# A helical minibinder against endoribonuclease YbeY

The binder covers a surface of the bacterial endoribonuclease YbeY made of several strands, a short helix and neighboring loops. Nonpolar side chains lie in the middle, with acidic residues on one flank and glutamines on the other. The 64-residue minibinder meets this surface with its first two helices.

Target sequence: MDSDSQPFIELTTEDSTFRIDPLKVESLTRIICTGLGVDTFELSWDFVDDEAMQQLNRQYREKNTSTDVLSFPQQEWEEPLEFIAPEWPLADSDEDDEDLPPEMLGDVVISPNVALKNARSIGHSLDREVCFLLVHGILHLCGHDHLVPEEEERMTREQQAIMKYLEAVDGAPLWTHCATVEV

Starting binder: EPIMVRQSRETLERIQAGEDLEDLLVLLDFLLKQASKRSVRRGDEEALASIAEIGREAYDFVNQ

Modelled complex:
Amino acid sequence: MDSDSQPFIELTTEDSTFRIDPLKVESLTRIICTGLGVDTFELSWDFVDDEAMQQLNRQYREKNTSTDVLSFPQQEWEEPLEFIAPEWPLADSDEDDEDLPPEMLGDVVISPNVALKNARSIGHSLDREVCFLLVHGILHLCGHDHLVPEEEERMTREQQAIMKYLEAVDGAPLWTHCATVEV
Amino acid sequence: EPIMVRQSRETLERIQAGEDLEDLLVLLDFLLKQASKRSVRRGDEEALASIAEIGREAYDFVNQ
């Protein structure tokens, strides 16, 4: 798992109200990144409470009004990466990654409590909404943004394509139970 | 130089310029923590030295 060319995915949870399944999140991360053309990478997920999210959000991106997910990209791309639906189940790609240094994608901070509120407002499950935020965060790390209409349209299209793939590729949504309320 | 080290230095500069100290310290702490864990994992001694210097400068500024 921690050999030379494996993806490195760190997950930290600071809110015990929610159970975040690390194996599910790691699997979703690998699938999404593989579809975006990144097979060897480093990425961290930090699931925080609302106070921590608000403090980070106020200072990191003044233009970012979202309080549910905040991305810290550590790679600069010439163009945003495009999703190409991978074959399912994923193949092991040891040979393709043998000589490649891992891409430092970055860090993503998520508020599962805000995700829960969003899910309830929309009529979605919590795990679906958390997966939506995982995709959104990864797209930001991979060069997408929504500062102008053209960027927003492209990012929305990629978001929808990835969610559709994750929902249907295996008969049941791959996000199933990636996040649940603890109690 | 890793981007997160640059981001940390930029955050320190905002602190030293008198911007919102409490929230900027939370942001700086997050950036330095993540940059440190990553730099240790990668064996990046130059980045670790920069992280330590930024942390020391922040401490000195807060305690002046």
């Amino acid at each position: 798992m921690d050999s030379d060319s494996q993806p490195f995915i760190e997950l930290t949870t600071e809110d015990s109200t929610f159970r975040i399944d690390p194996l599910k999140v790691e699997s979703l991360t690998r699938i999404i990144c593989t579809g975006l053309g990144v097979d060897t990478f480093e990425l961290s997920w930090d699931f925080v409470d609302d106070e921590a999210m608000q403090q980070l959000n106020r200072q990191y991106r003044e233009k970012n009004t979202s309080t549910d997910v905040l991305s810290f990209p550590q790679q600069e791309w010439e163009e945003p990466l495009e999703f190409i639906a991978p074959e399912w189940p994923l193949a092991d790609s040891d040979e393709d990654d043998e000589d490649l240094p891992p891409e430092m994608l970055g860090d993503v901070v998520i508020s599962p409590n805000v995700a829960l509120k969003n899910a309830r407002s929309i009529g979605h499950s919590l795990d679906r909404e958390v997966c939506f935020l995982l995709v959104h965060g990864i797209l930001h790390l991979c060069g997408h943004d929504h500062l102008v209409p053209e960027e927003e349209e492209r990012m929305t299209r990629e978001q929808q394509a990835i969610m559709k793939y994750l929902e249907a590729v295996d008969g049941a949504p791959l996000w199933t139970h990636c996040a649940t309320v603890e109690v | 130089e890793p981007i997160m080290v640059r981001q940390s230095r930029e955050t320190l500069e905002r602190i030293q310029a008198g911007e919102d100290l409490e929230d900027l310290l939370v942001l700086l702490d997050f950036l330095l923590k993540q940059a440190s864990k990553r730099s240790v994992r990668r064996g990046d001694e130059e980045a670790l030295a920069s992280i330590a210097e930024i942390g020391r400068e922040a401490y000195d500024f807060v305690n002046q």

All structures here are models, and every verdict on binding comes from a computed assessment of the interface, not a measurement. Each variant is built from and compared with the reference, the best design up to that point.

## The rim of the interface

The first variant combines Q7V and R42N. Binder Q7 hydrogen-bonds to target Y60 and Q74, while binder R42 forms a salt bridge with target E42 and lies against M104. The variant is a far poorer predicted binder, with no reliable placement on the target. Valine cannot make side-chain hydrogen bonds and asparagine has no charge, so either change could be responsible.

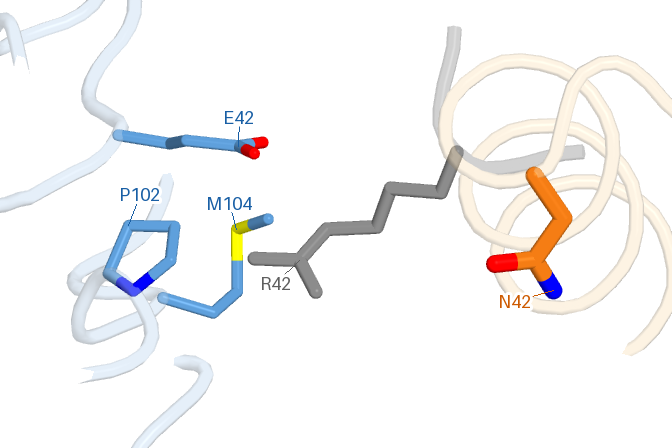
R42N, overlaid on the reference pose near target E42, P102 and M104, with the old side chain gray, the new one orange and target residues blue. Dashes in these pictures mark polar contacts in a single prediction; the text goes by what most predictions agree on, which may be fewer bonds.

R41E changes a helix 2 arginine that rests on target F8 and pairs with target E42. Predicted binding is sharply reduced. The model finds no convincing pose, plausibly because a negative charge now faces an acidic patch.

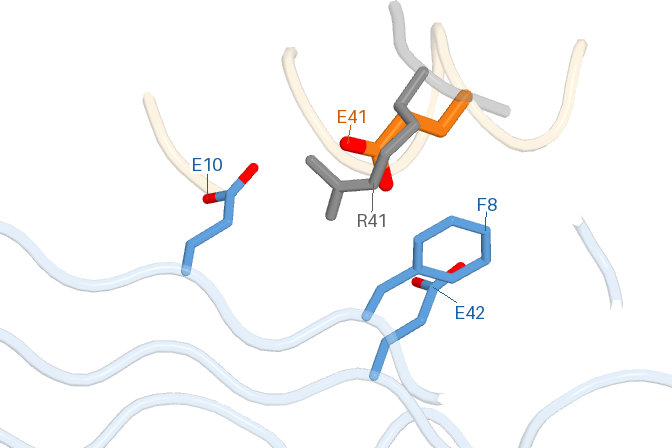
R41E beside target F8, E10 and E42.

D20W replaces a binder loop residue that only grazes target Q59. The change is predicted to be harmless, but brings no gain. Tryptophan does lie against Q59, though covering a polar residue at the rim seems to add little.

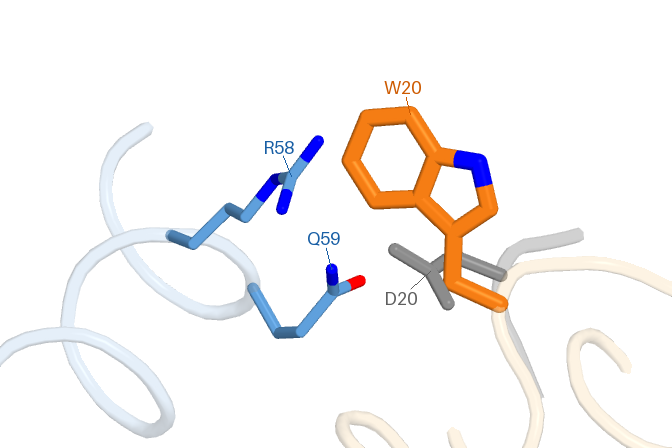
D20W beside target R58 and Q59.

I3L comes together with R41L. Binder I3 sits against target Q74 and E76, and R41 again gives up its contacts with target F8 and E42. This variant underperforms in silico, and its pose is uncertain. Leucine at 41 cannot form the salt bridge, but the altered branching at position 3 may also contribute.

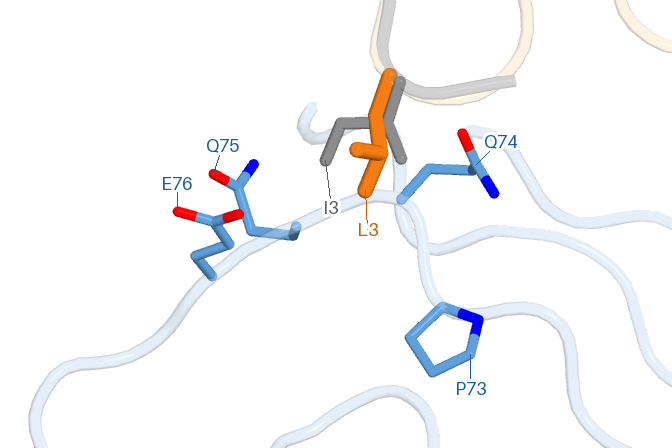
I3L beside target P73, Q74, Q75 and E76.

## Helix 1 and its neighbors in helix 2

I3N puts a small polar side chain in place of the isoleucine touching target Q74 and E76. It is predicted to be harmful. Asparagine reaches Q74 but not E76, and binder Q7 loses its hydrogen bond to target Y60. This suggests that isoleucine's shape helps seat helix 1.

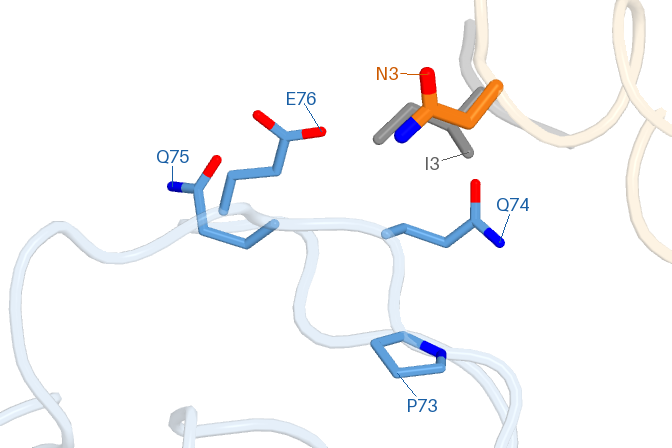
I3N beside the target stretch from P73 to E76.

The next variant joins R6Y and D23A. Binder R6 forms a salt bridge with target E76, and binder D23 forms one with target R58 while touching Q59. By the model, the variant is less likely to bind. Tyrosine finds no lasting partner, alanine retains only the Q59 contact, and binder Q7 loses its bond to target Q74. Binder D20 picks up interactions with target R58 and Q59, apparently too little to offset the lost charge pairs.

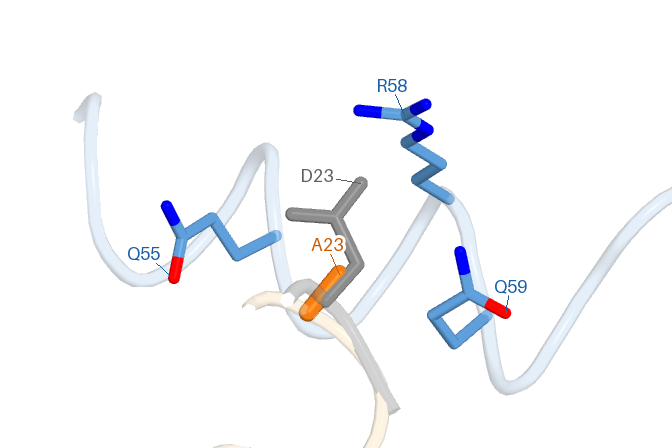
D23A beside target Q55, R58 and Q59.

R14I and L27Q arrive together. Binder R14 hydrogen-bonds to target Q59, including its backbone, and binder L27 nestles among target L56, Q59 and F72. The result is a much poorer predicted binder that the model cannot place with confidence. Removing a hydrogen-bond donor and putting an amide into a nonpolar patch are both plausible costs.

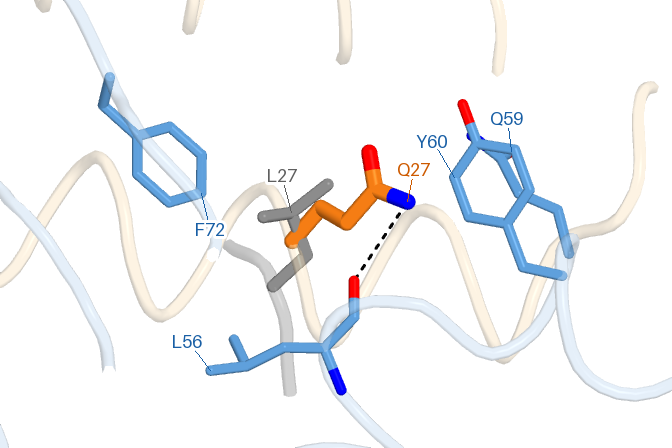
L27Q among target L56, Q59, Y60 and F72.

Q7W changes the binder glutamine that links target Y60 and Q74. Predicted binding is reduced, and no dependable pose emerges. A bulky indole probably cannot reproduce the amide's hydrogen bonds in that space.

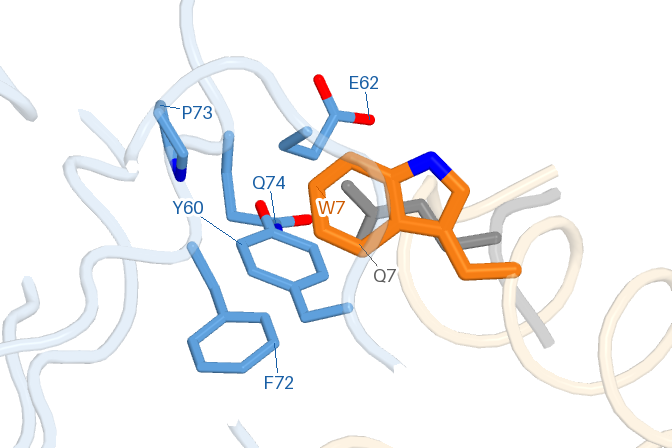
Q7W near target Y60, E62, F72, P73 and Q74.

## The central patch and the target helix

L27V shortens the binder leucine touching target L56, Q59 and F72, and is paired with R41E, at the arginine beside target F8 and E42. The variant underperforms badly in silico, with its pose unresolved. R41E alone already causes a large predicted loss, so this says little about valine at 27.

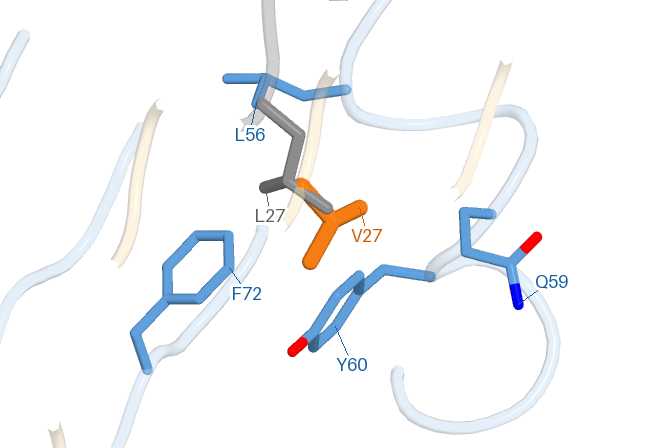
L27V among target L56, Q59, Y60 and F72.

Q7R is combined with V26R. Binder Q7 bonds to target Y60 and Q74, and binder V26 lies on target Q55 and L56. The pair is predicted to be harmful, despite new interactions. R7 forms a salt bridge with target E62, rests on F72 and P73, and bonds to the P73 backbone. R26 pairs with target E14 and still touches Q55, but leaves L56. The backbone hydrogen bond from binder M4 to target Q74 also disappears. The added salt bridges seem not to repay the contacts they displace.

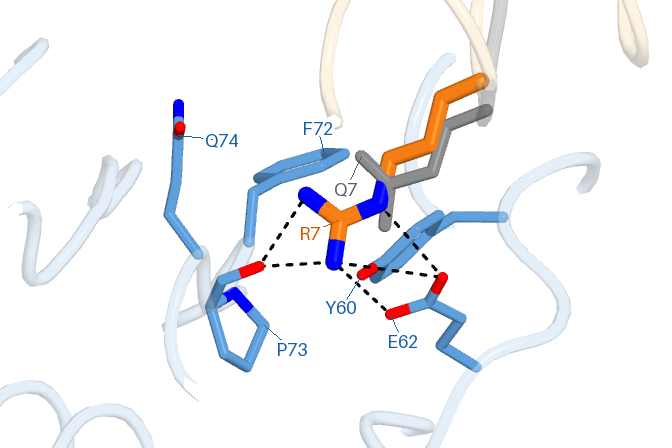
Q7R near target Y60, E62, F72, P73 and Q74.

V26L enlarges the binder valine on target Q55 and L56. This variant is less likely to bind, by the model. Without a trustworthy pose, the contacts offer no explanation.

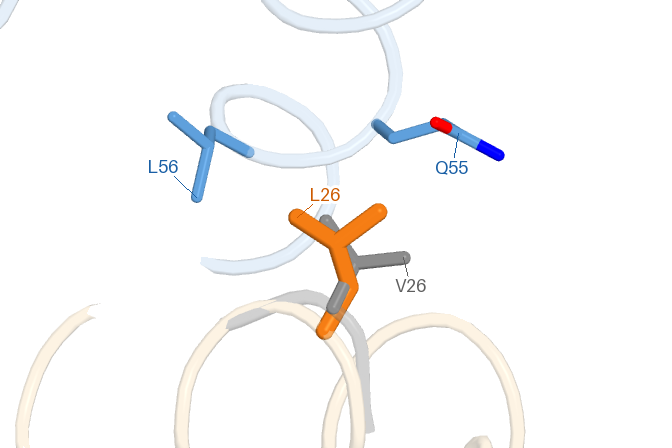
V26L beside target Q55 and L56.

V26F puts an aromatic ring in place of that same valine, over target Q55 and L56. Predicted binding is improved, and the variant becomes the reference. Phenylalanine keeps those contacts and extends to target A52. Since leucine does not help, the likely advantage is the ring's reach and flat shape against the target helix, beyond simply being larger and nonpolar.

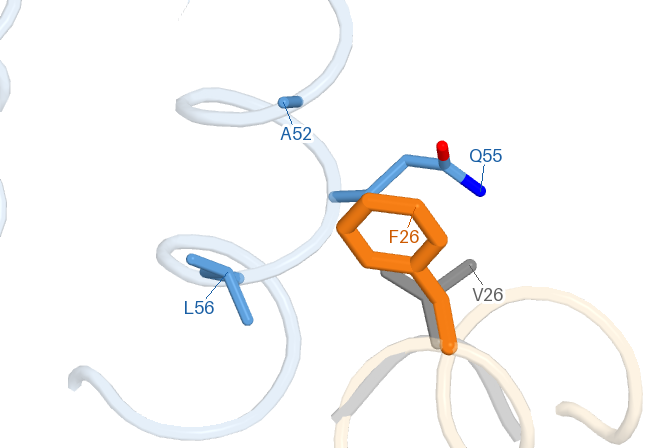
V26F against target A52, Q55 and L56.

## The strands and the surrounding contacts

T11A and Q34K are made on the F26 reference. Binder T11 has no persistent target contact, while binder Q34 hydrogen-bonds to target S44 and D107 and lies against the latter. The variant outperforms the reference in silico, and both changes are carried forward. Lysine keeps the S44 bond, stays against D107 and adds a salt bridge to target D46. A11 remains away from the target, and binder M4 loses a contact with target F72. A positive charge among acidic residues is the likelier explanation, although alanine may favor the helix and neither change is tested alone.

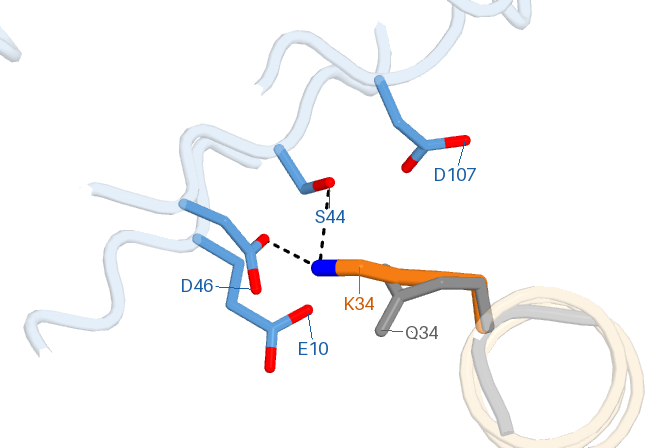
Q34K among target E10, S44, D46 and D107.

L31M replaces a binder leucine that touches target F72. It gives a better predicted binder and joins the reference. Methionine itself makes no consistent target contact, but binder M4 returns to F72 and binder R42 gains a hydrogen bond to the backbone of target P102. The benefit may be indirect, with the flexible side chain letting the helices settle differently.

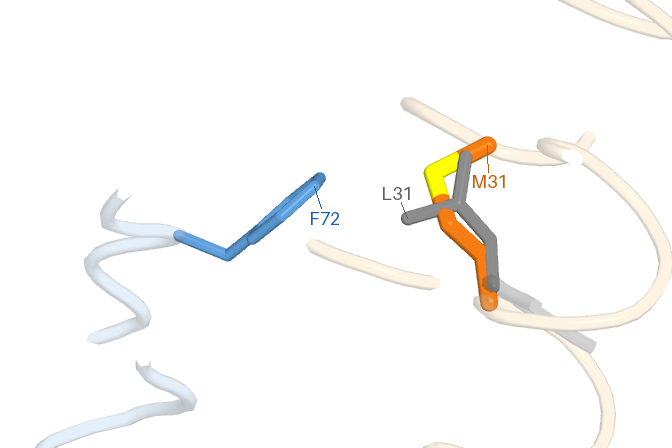
L31M beside target F72.

I3Y introduces an aromatic side chain where isoleucine meets target Q74 and E76. It is predicted to be very harmful. Tyrosine touches Q74 and bonds to target Y60, but the network around Q74 unravels. Binder M4 loses its packing and backbone bond there and now touches target D107, while binder Q7 also loses its Q74 bond. The ring probably pushes helix 1 out of position.

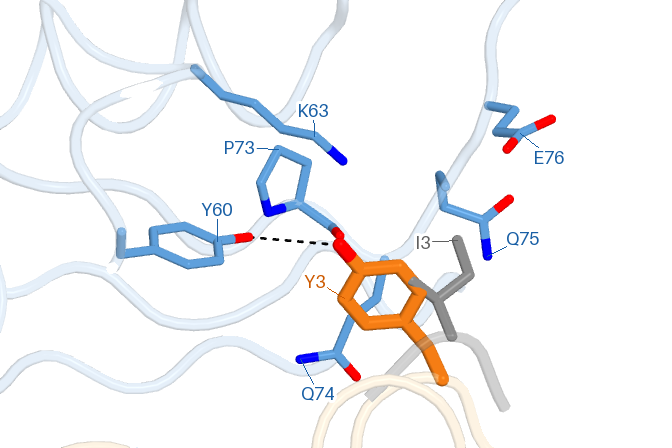
I3Y near target Y60, K63, Q74 and E76.

E22Q removes the charge from a binder residue that just brushes target Q55. Predicted binding is essentially unchanged, and the reference stays. Glutamine makes equally slight contact, consistent with a peripheral position.

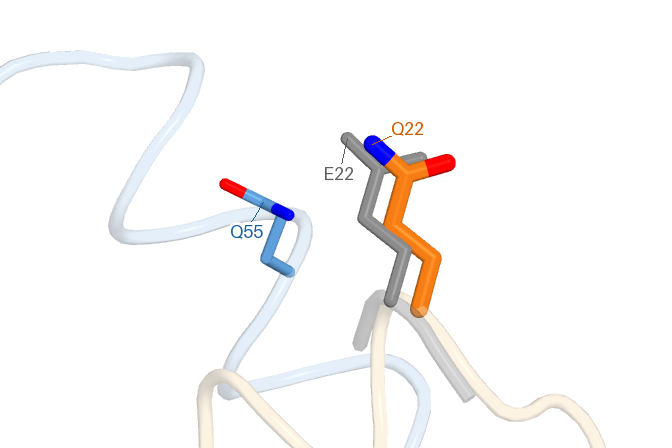
E22Q beside target Q55.

## What the YbeY surface asks of a binder

The best design carries T11A, V26F, L31M and Q34K. It is a far better predicted binder than the start, and its interface is modelled with confidence.

Final binder: EPIMVRQSREALERIQAGEDLEDLLFLLDFMLKKASKRSVRRGDEEALASIAEIGREAYDFVNQ

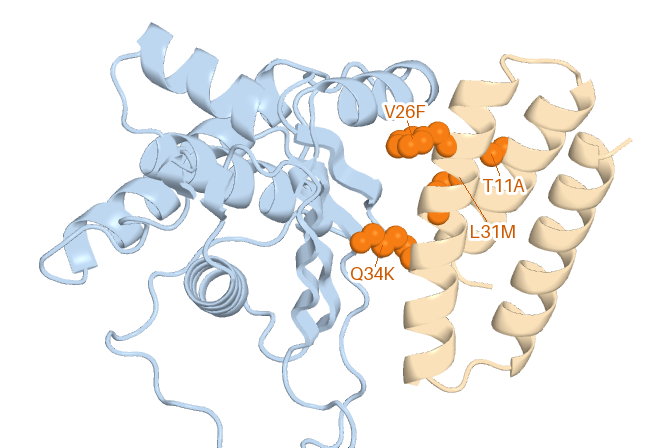
The whole final complex, with the target pale blue, the binder pale orange and side chains that differ from the start as orange spheres.

The predictions favor a nonpolar center on helix 2. Binder F26 covers target A52, Q55 and L56, while binder L27 and F30 share target L56 and F72, with F30 also reaching V109. Phenylalanine is preferred to valine or leucine at 26, and methionine to leucine at 31. L27 is changed only alongside other residues, and F30 not at all, so the case for them rests mainly on their contacts.

Toward the acidic flank, the predictions favor long, positive side chains. Binder K34 pairs with target D46, K37 with target E10, R38 with target D107, and R41 and R42 with target E42. Across the interface, binder D23 pairs with target R58, and binder R14 bonds to target Q59. Helix 1 does best with I3, M4 and Q7 left in place around target Q74.

The models argue against a negative charge at binder position 41, asparagine or tyrosine at 3, and tryptophan at 7. They also disfavor gaining new polar contacts at the expense of the network around target Q74. Binder positions 20 and 22 tolerate the changes tried, without predicted benefit.